# Reading a Helical Surface: A Nanobody Against a Nucleotidyltransferase Family Protein

The target is a nucleotidyltransferase family protein from *Rhizobium radiobacter*, and the sequence used may be only one domain of it. The binder is a nanobody, a single antibody domain that usually meets its target through three loops, CDR1, CDR2 and CDR3.

Target sequence: MARRSRLRHLFYGVTKYAVLQEDIMQLTIFQIEAIRGWARHEPLISEVYLFGSRAKGKATEASDTDIALRFTVDNSAVTGVFRLNGERWQNELASLTGLDISLSHLAGKDITPKHEQAVADHGVKLFSRQ

Starting nanobody: QVQLVESGGGVVQTGDSLMLSCTVSGHTSNILVMGWFRQTPRKQREFVAAIFVSSGITIYGNSVKGRFTVSRDNAKNMVYLRMNSLKPEDTAVYFCAVRSLGGPPSPEGFPYNYWGQGTQVTVSS

Co-folded model of the target and the binder:
Amino acid sequence: MARRSRLRHLFYGVTKYAVLQEDIMQLTIFQIEAIRGWARHEPLISEVYLFGSRAKGKATEASDTDIALRFTVDNSAVTGVFRLNGERWQNELASLTGLDISLSHLAGKDITPKHEQAVADHGVKLFSRQ
Amino acid sequence: QVQLVESGGGVVQTGDSLMLSCTVSGHTSNILVMGWFRQTPRKQREFVAAIFVSSGITIYGNSVKGRFTVSRDNAKNMVYLRMNSLKPEDTAVYFCAVRSLGGPPSPEGFPYNYWGQGTQVTVSS
């Protein structure tokens, strides 16, 4: 199963080559490192989380990749920052990883309670700026 | 804009070692990952190895793991591929590639947006 999944992710010039994360996150090492490098170059982002089916180990090849972003600005400003940048960020991450990326923002329990709860329940931190 | 120039290719015998070099120049501050690919006329381009700039983590294709080593010179924007225990099956054109943020769009499913011209490696029996 895992071996066949890796072969099906072998797109033109891109090889799926790591199994280390398949049992937990269902992302390749390449995909994880690409997300981390991207985040390092985006100063508005303080943390990146994987959540949803891939974080629970329940994803199929067709599953979206749910990514939540925490920001360096106050929670009151986050929704506006995300509105201005979210589409670009989603496209960049999709290009880097070859995944179907679904971005969400984290702006505290008062503003984004469902995403805050999902990340708290089963989120996997991929990047922290500190 | 980023430019890539490979060197070090040639004709060698089975069991030999060879080192490829790639000089990366231009606007290099946004490079996330540097890698090596190879291609024969009848197959899709095959991933060989990659190194992530910030973390130093290296990744290898299954057919070369244990025999090839990717590394880079932190100061010189160079990436290397040391190829040991070469086999006839390693015969290919080897390409250096990078992913730079803010560069041109890359082909679908292909994260690298800058490519070198390639260097031929031929391994004789």
């Amino acid at each position: 199963m895992a071996r066949r999944s890796r072969l099906r992710h072998l797109f033109y010039g891109v090889t799926k080559y790591a199994v280390l994360q398949e049992d937990i996150m269902q992302l390749t090492i390449f995909q994880i490192e690409a997300i981390r490098g991207w985040a390092r170059h985006e100063p508005l982002i303080s943390e990146v989380y994987l959540f949803g089916s891939r974080a629970k180990g329940k994803a199929t090849e067709a599953s979206d990749t749910d990514i939540a972003l925490r920001f360096t600005v106050d929670n009151s400003a986050v929704t506006g920052v995300f509105r201005l940048n979210g589409e670009r960020w989603q496209n960049e991450l999709a290009s880097l990883t070859g995944l179907d990326i679904s971005l969400s923002h984290l702006a505290g329990k008062d503003i984004t309670p469902k995403h805050e709860q999902a990340v708290a329940d089963h989120g996997v931190k991929l990047f922290s700026r500190q | 804009q980023v430019q890539l120039v490979e060197s070090g290719g040639g004709v060698v015998q089975t069991g030999d070692s060879l080192m490829l070099s790639c000089t990366v120049s231009g606007h290099t501050s946004n490079i996330l990952v540097m890698g090596w690919f190879r291609q024969t006329p009848r197959k899709q381009r095959e991933f060989v190895a990659a190194i992530f700039v910030s973390s130093g983590i290296t990744i290898y294709g299954n057919s070369v793991k244990g025999r090839f080593t990717v590394s880079r010179d932190n100061a010189k924007n160079m990436v290397y591929l040391r190829m040991n225990s070469l086999k006839p099956e390693d015969t290919a054109v080897y390409f250096c590639a990078v992913r730079s943020l803010g560069g041109p769009p890359s082909p679908e499913g292909f994260p690298y947006n800058y490519w070198g011209q390639g260097t031929q490696v031929t391994v004789s029996s």

Residues are numbered sequentially along each chain. The structures and outcomes below were computed with a structure prediction model, not measured, so real binding may differ.

In the starting model, the nanobody sat on target residues that lie in helices. Phe30 of the target was the busiest point, touched by the binder's Val33 from CDR1, Phe52 and Ile59 from CDR2, and Pro111 and Tyr112 from CDR3. Nearby, the binder's Ser55 hydrogen-bonded to the target's Glu33, and Ile57 lay against the same glutamate. Farther along, the binder's Leu32 and Leu101 covered target residues including His41, Ser54 rested on Arg40, and Arg99 hydrogen-bonded to Ser95 while packing on Leu96.

Each step below was tried on the best design so far, called the reference.

## Where CDR3 and CDR2 meet Phe30

The first step combined G109A and Y112V, both in the binder's CDR3. The pair was predicted to be severely damaging, and the reference stayed as it was. Gly109 had no steady contact with the target, but Tyr112 packed on the target's Phe30. The model could not place the variant with confidence, so there are no new contacts to read. Valine's smaller, non-aromatic side chain probably covered Phe30 less well, though the two mutations were not separated.

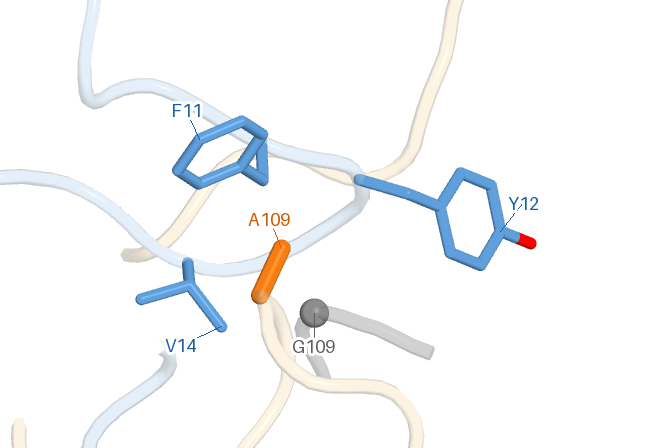
Close-up of G109A, with the old side chain in gray, the new one in orange, and the target's Phe11, Tyr12 and Val14 in blue. In every panel, a dashed line is a polar contact in that particular model; the discussion ignores those that don't recur across predictions.

Next came S55E in CDR2 together with P111L in CDR3. This pair was expected to hurt badly, and it was not kept. In the reference, the binder's Ser55 hydrogen-bonded to the target's Glu33, while Pro111 packed on Phe30. Neither contact could be traced in the variant, whose placement was uncertain. A likely contributor is charge: Glu55 would bring a second negative group towards Glu33. The part played by P111L is unknown.

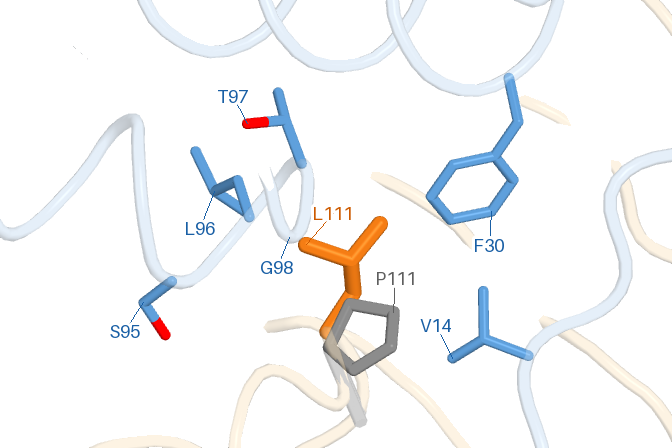
Close-up of P111L near the target's Phe30, Ser95 and Leu96.

The following step joined F52N in CDR2 with R99H in CDR3. It ranked far worse than the reference, which was retained. The binder's Phe52 had packed on the target's Phe30, Glu33 and Ala34, and Arg99 had hydrogen-bonded to Ser95 and packed on Leu96. With no reliable binding arrangement for the variant, the fate of each contact is unclear. Asparagine is smaller and more polar than phenylalanine, which probably suited the patch around Phe30 poorly, but R99H may have mattered as well.

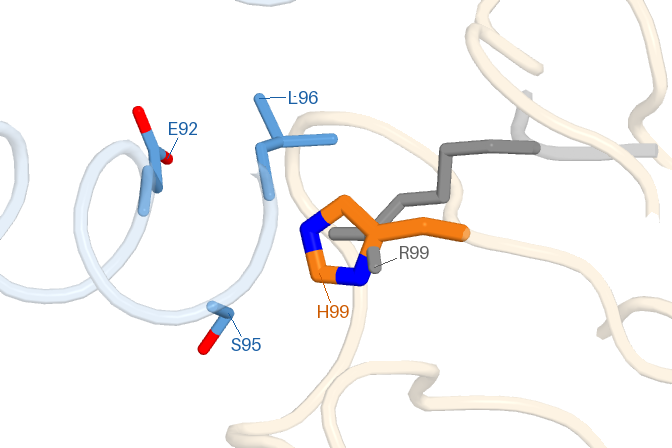
Close-up of R99H beside the target's Glu92, Ser95 and Leu96.

## Phe52 and its CDR2 neighbors

Two milder changes in CDR2, F52Y and I57L, were then made together. They too were predicted to be highly harmful, and the reference did not change. Phe52 still had its three target partners, Phe30, Glu33 and Ala34, and Ile57 packed on Glu33. Tyrosine keeps the aromatic ring and leucine keeps the greasy character, so the contacts do not readily explain so large a loss. The model offered no dependable view of the variant, and the pair leaves the blame unassigned.

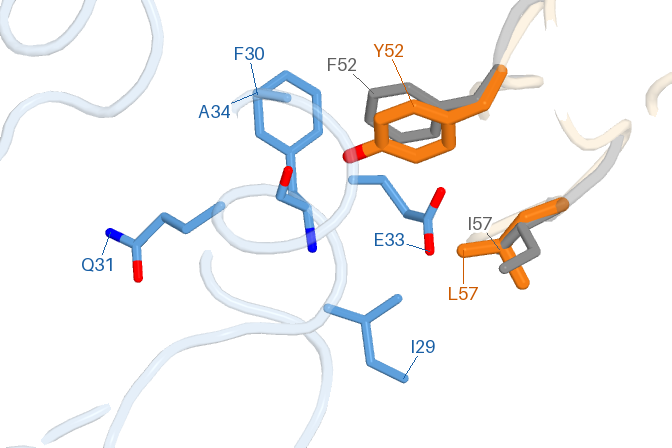
Close-up of F52Y and I57L near the target's Ile29, Phe30, Glu33 and Ala34.

S29H in CDR1 was paired with F52D in CDR2. The outcome was again expected to be much worse, so the pair was dropped. Ser29 made only slight contact with the target's His41, whereas Phe52 held its packing position. Aspartate would replace a large greasy ring with a negative charge close to the target's Glu33, a plausible source of trouble. S29H was not tested by itself, and the variant's position on the target remained unsettled.

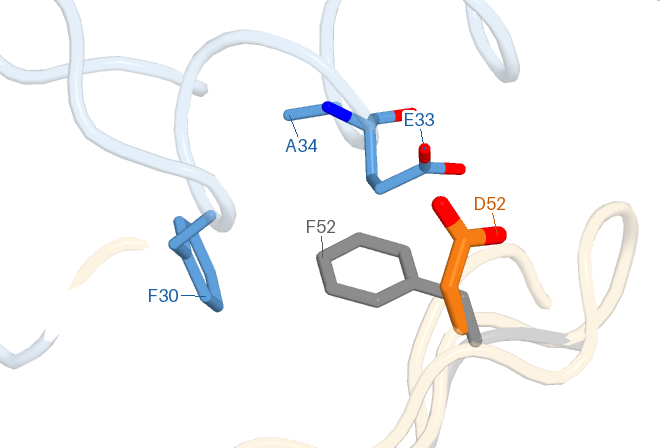
Close-up of F52D by the target's Phe30, Glu33 and Ala34.

## The tip of CDR3 and the CDR2 patch

F110Q, a single mutation in CDR3, was next. It was predicted to be advantageous, and the variant became the new reference. Phe110 had made no steady contact with the target; Gln110 grazed Ser95, and the nanobody shifted somewhat in the model. That light touch does not account for the gain. One possibility is that a polar side chain is simply more comfortable than a greasy one where little target surface covers it.

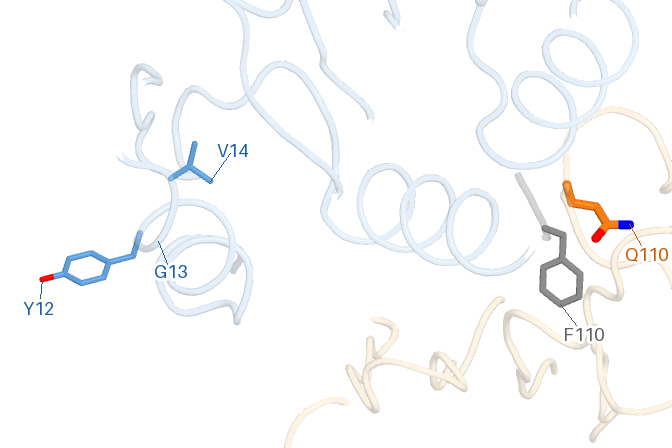
Close-up of F110Q near the target's Tyr12, Gly13 and Val14.

F52S then returned to CDR2, this time as a lone mutation. It was expected to hurt greatly, leaving the reference in place. Phe52 was still packing on the target's Phe30, Glu33 and Ala34. Serine is much smaller and more polar, so it probably could not fill that role, and confidence in the placement was lost. Here the loss belongs to position 52 alone.

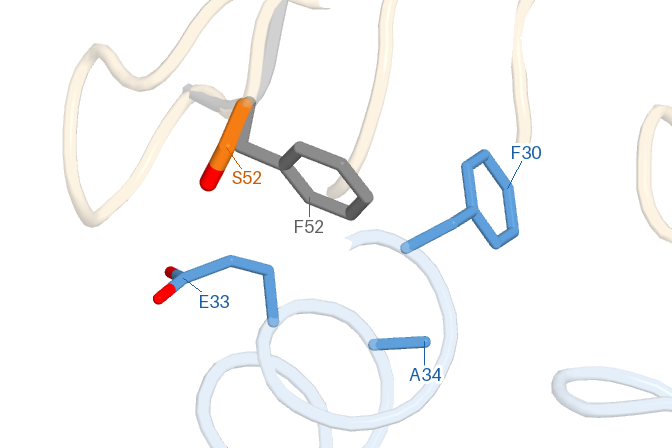
Close-up of F52S facing the target's Phe30, Glu33 and Ala34.

## Arg40 and the far side of the loops

The next step brought together S54D in CDR2 and G109D in CDR3. The pair ranked better and was carried forward as the reference. Ser54 had only packed on the target's Arg40; Asp54 kept that contact and added a salt bridge to it. Asp109 merely brushed Tyr12, where Gly109 had made no steady contact. The nanobody also shifted: its Leu32 gave up His41 and gained Ala34, Leu101 gained Leu96, and a hydrogen bond from the backbone of Ser29 to His41 disappeared. The pairing of opposite charges at Arg40 is a reasonable explanation, although G109D was never isolated.

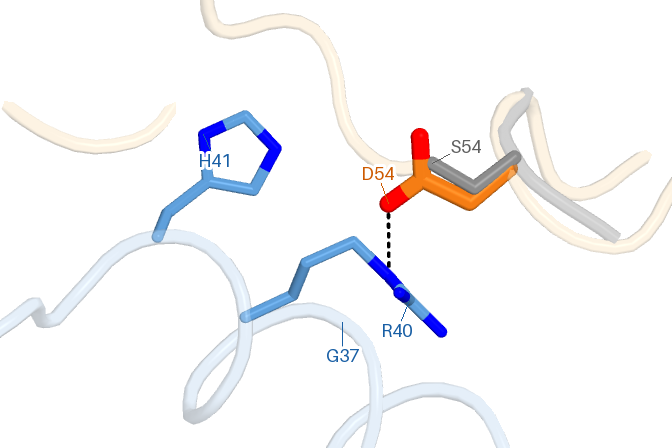
Close-up of S54D with the target's Gly37, Arg40 and His41.

I59R in CDR2 and P111A in CDR3 were introduced together. They were predicted to be very damaging, and the reference held. Ile59 had packed on the target's Ile29 and Phe30, and Pro111 on Phe30 and Leu96. Arginine would put a long, charged side chain against a greasy surface, while alanine offers less bulk than proline. Either could have contributed; the variant's uncertain placement does not tell them apart.

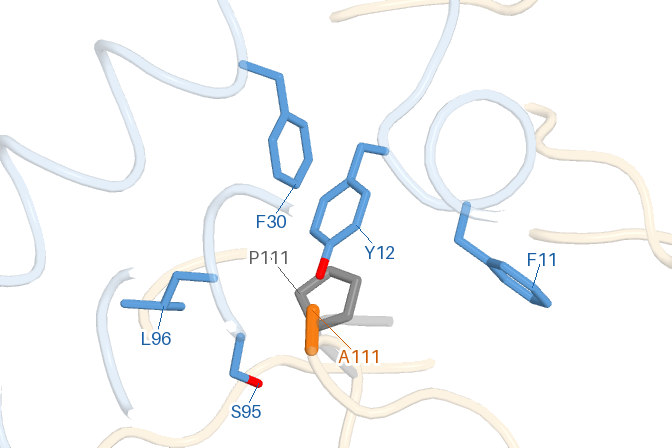
Close-up of P111A near the target's Phe30, Ser95 and Leu96.

Both mutations of the next step were in CDR3: L101D and D109L. The result was expected to be far less favorable, and neither was adopted. Leu101 packed on the target's Trp38, His41 and Leu96, while Asp109 had only its faint contact with Tyr12. A charged aspartate probably fits poorly where leucine had been packing, but the model gave no trustworthy interface, and D109L could also have played a part.

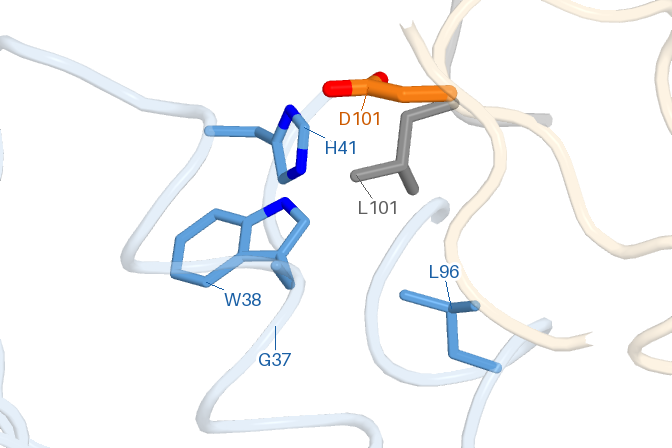
Close-up of L101D beside the target's Gly37, Trp38, His41 and Leu96.

## Ser55, Glu33 and the CDR2 edge

S55H was tried alone in CDR2. It was predicted to be sharply harmful, so Ser55 remained in the reference. That serine hydrogen-bonded to the target's Glu33. Histidine can also form hydrogen bonds, but it is much larger, and the space may not have allowed for it. The model no longer settled on one way of binding.

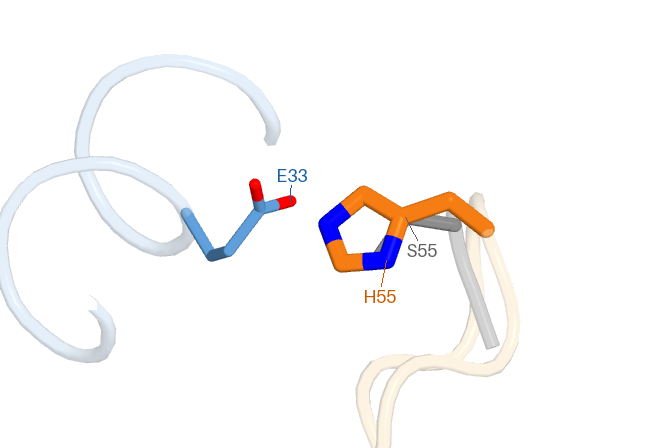
Close-up of S55H facing the target's Glu33.

A50W was combined with S55R, both in CDR2. This step also ranked far below the reference, which was left untouched. Ala50 had made only a passing contact with the target's Phe30, and Ser55 still held its hydrogen bond to Glu33. Arginine's positive charge might have been thought to suit Glu33, yet no convincing placement emerged. Both replacements are much bulkier than the originals, so crowding is a fair guess, with the shares unknown.

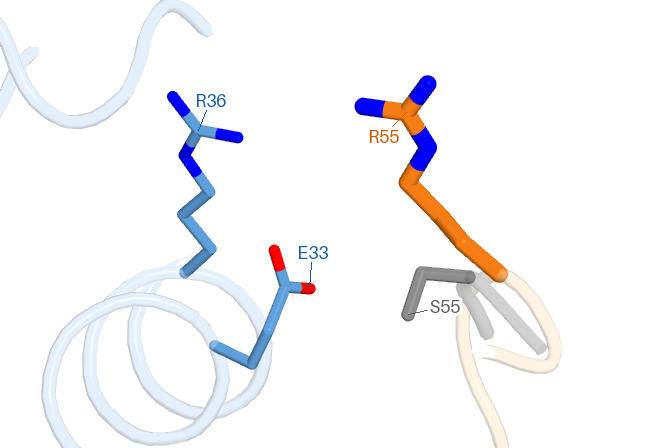
Close-up of S55R near the target's Glu33 and Arg36.

S29D in CDR1 was coupled with F52N in CDR2. The combination was expected to be profoundly unfavorable and went no further. Ser29 barely met the target's His41, while Phe52 kept its packing on Phe30, Glu33 and Ala34. Losing that large ring for a small polar group is the likelier problem, although S29D was not judged separately. Once more, the variant's contacts could not be assigned.

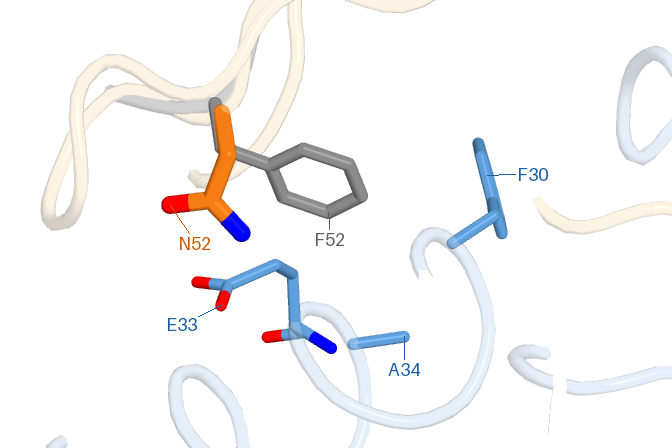
Close-up of F52N by the target's Phe30, Glu33 and Ala34.

## Arg99 and the greasy edge of CDR2

R99W changed a single CDR3 residue. It was predicted to be severely detrimental, and the reference kept its arginine. Arg99 both hydrogen-bonded to the target's Ser95 and packed on Leu96. Tryptophan has plenty of surface for packing but lacks arginine's charge and much of its hydrogen-bonding capacity, which may be why it was a poor substitute. Its own contacts were too uncertain to describe.

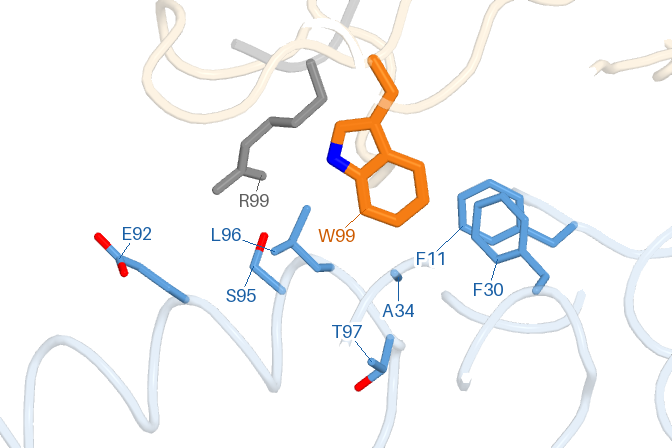
Close-up of R99W near the target's Glu92, Ser95 and Leu96.

The next step trimmed two CDR2 residues, with I57V and I59V together. The pair was expected to help, and it became the reference. Val57 still packed on the target's Glu33; Val59 stayed on Phe30 but lost Ile29. The contacts therefore do not show why the design improved. Valine is slightly smaller and still greasy, so a neater fit is possible, but the two mutations cannot be credited separately.

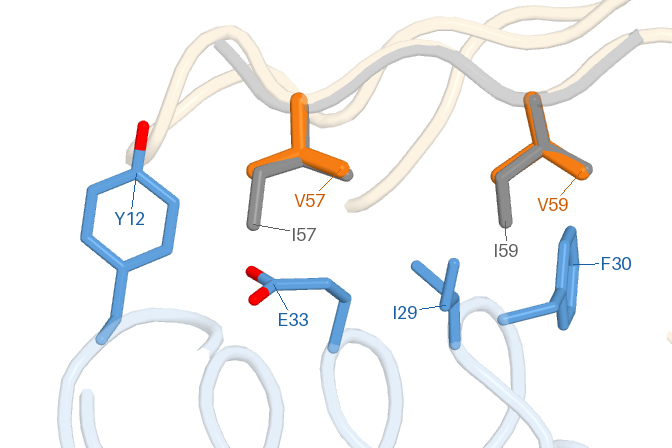
Close-up of I59V and I57V near the target's Ile29, Phe30 and Glu33.

## The finished interface

That was the last step, and its design was the best overall, predicted to rank far better than the start. It carries S54D, I57V, I59V, G109D and F110Q.

Final nanobody: QVQLVESGGGVVQTGDSLMLSCTVSGHTSNILVMGWFRQTPRKQREFVAAIFVDSGVTVYGNSVKGRFTVSRDNAKNMVYLRMNSLKPEDTAVYFCAVRSLGGPPSPEDQPYNYWGQGTQVTVSS

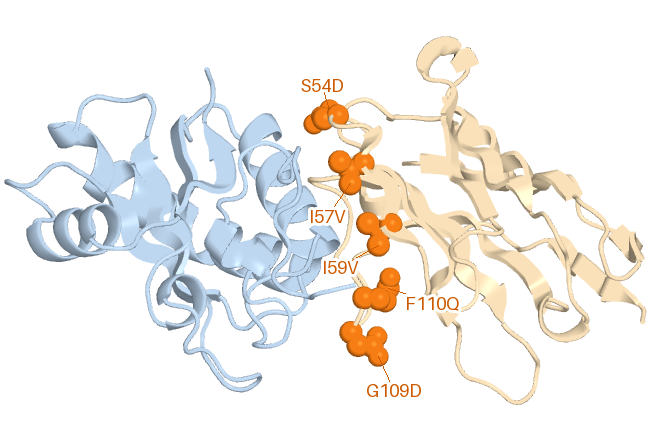
The whole final complex, with the target in pale blue, the binder in pale orange, and the side chains that differ from the start as orange spheres.

## What this target wants from a binder

The predictions favor a greasy, well-filled patch over the target's Phe30. Phe52 is its clearest anchor: serine alone was predicted to be highly damaging, and asparagine, aspartate and even tyrosine fared badly in combinations. Position 59 also appears to want a greasy side chain; valine came with a gain, while arginine came with a loss, each alongside another mutation. At position 57, valine was likewise part of a gain and leucine part of a loss. Tyr112 and Pro111 pack here too and are best kept, though their replacements were never tested alone.

Around that patch, polar groups need to match their partners. Ser55 should stay small beside Glu33: histidine alone was predicted to be harmful, as were glutamate and arginine in pairs. An aspartate at position 54 suits the positive Arg40, with the caution that it arrived with G109D. Arg99 is favored for reaching Ser95 while covering Leu96; tryptophan alone was a poor replacement, and histidine failed in company. Leu101 supplies greasy contact near His41 and Leu96, where aspartate was part of a losing pair.

Position 110, with little target contact, favored glutamine over phenylalanine. The things to avoid, then, are small or polar replacements for Phe52, bulk at position 55, and the loss of Arg99.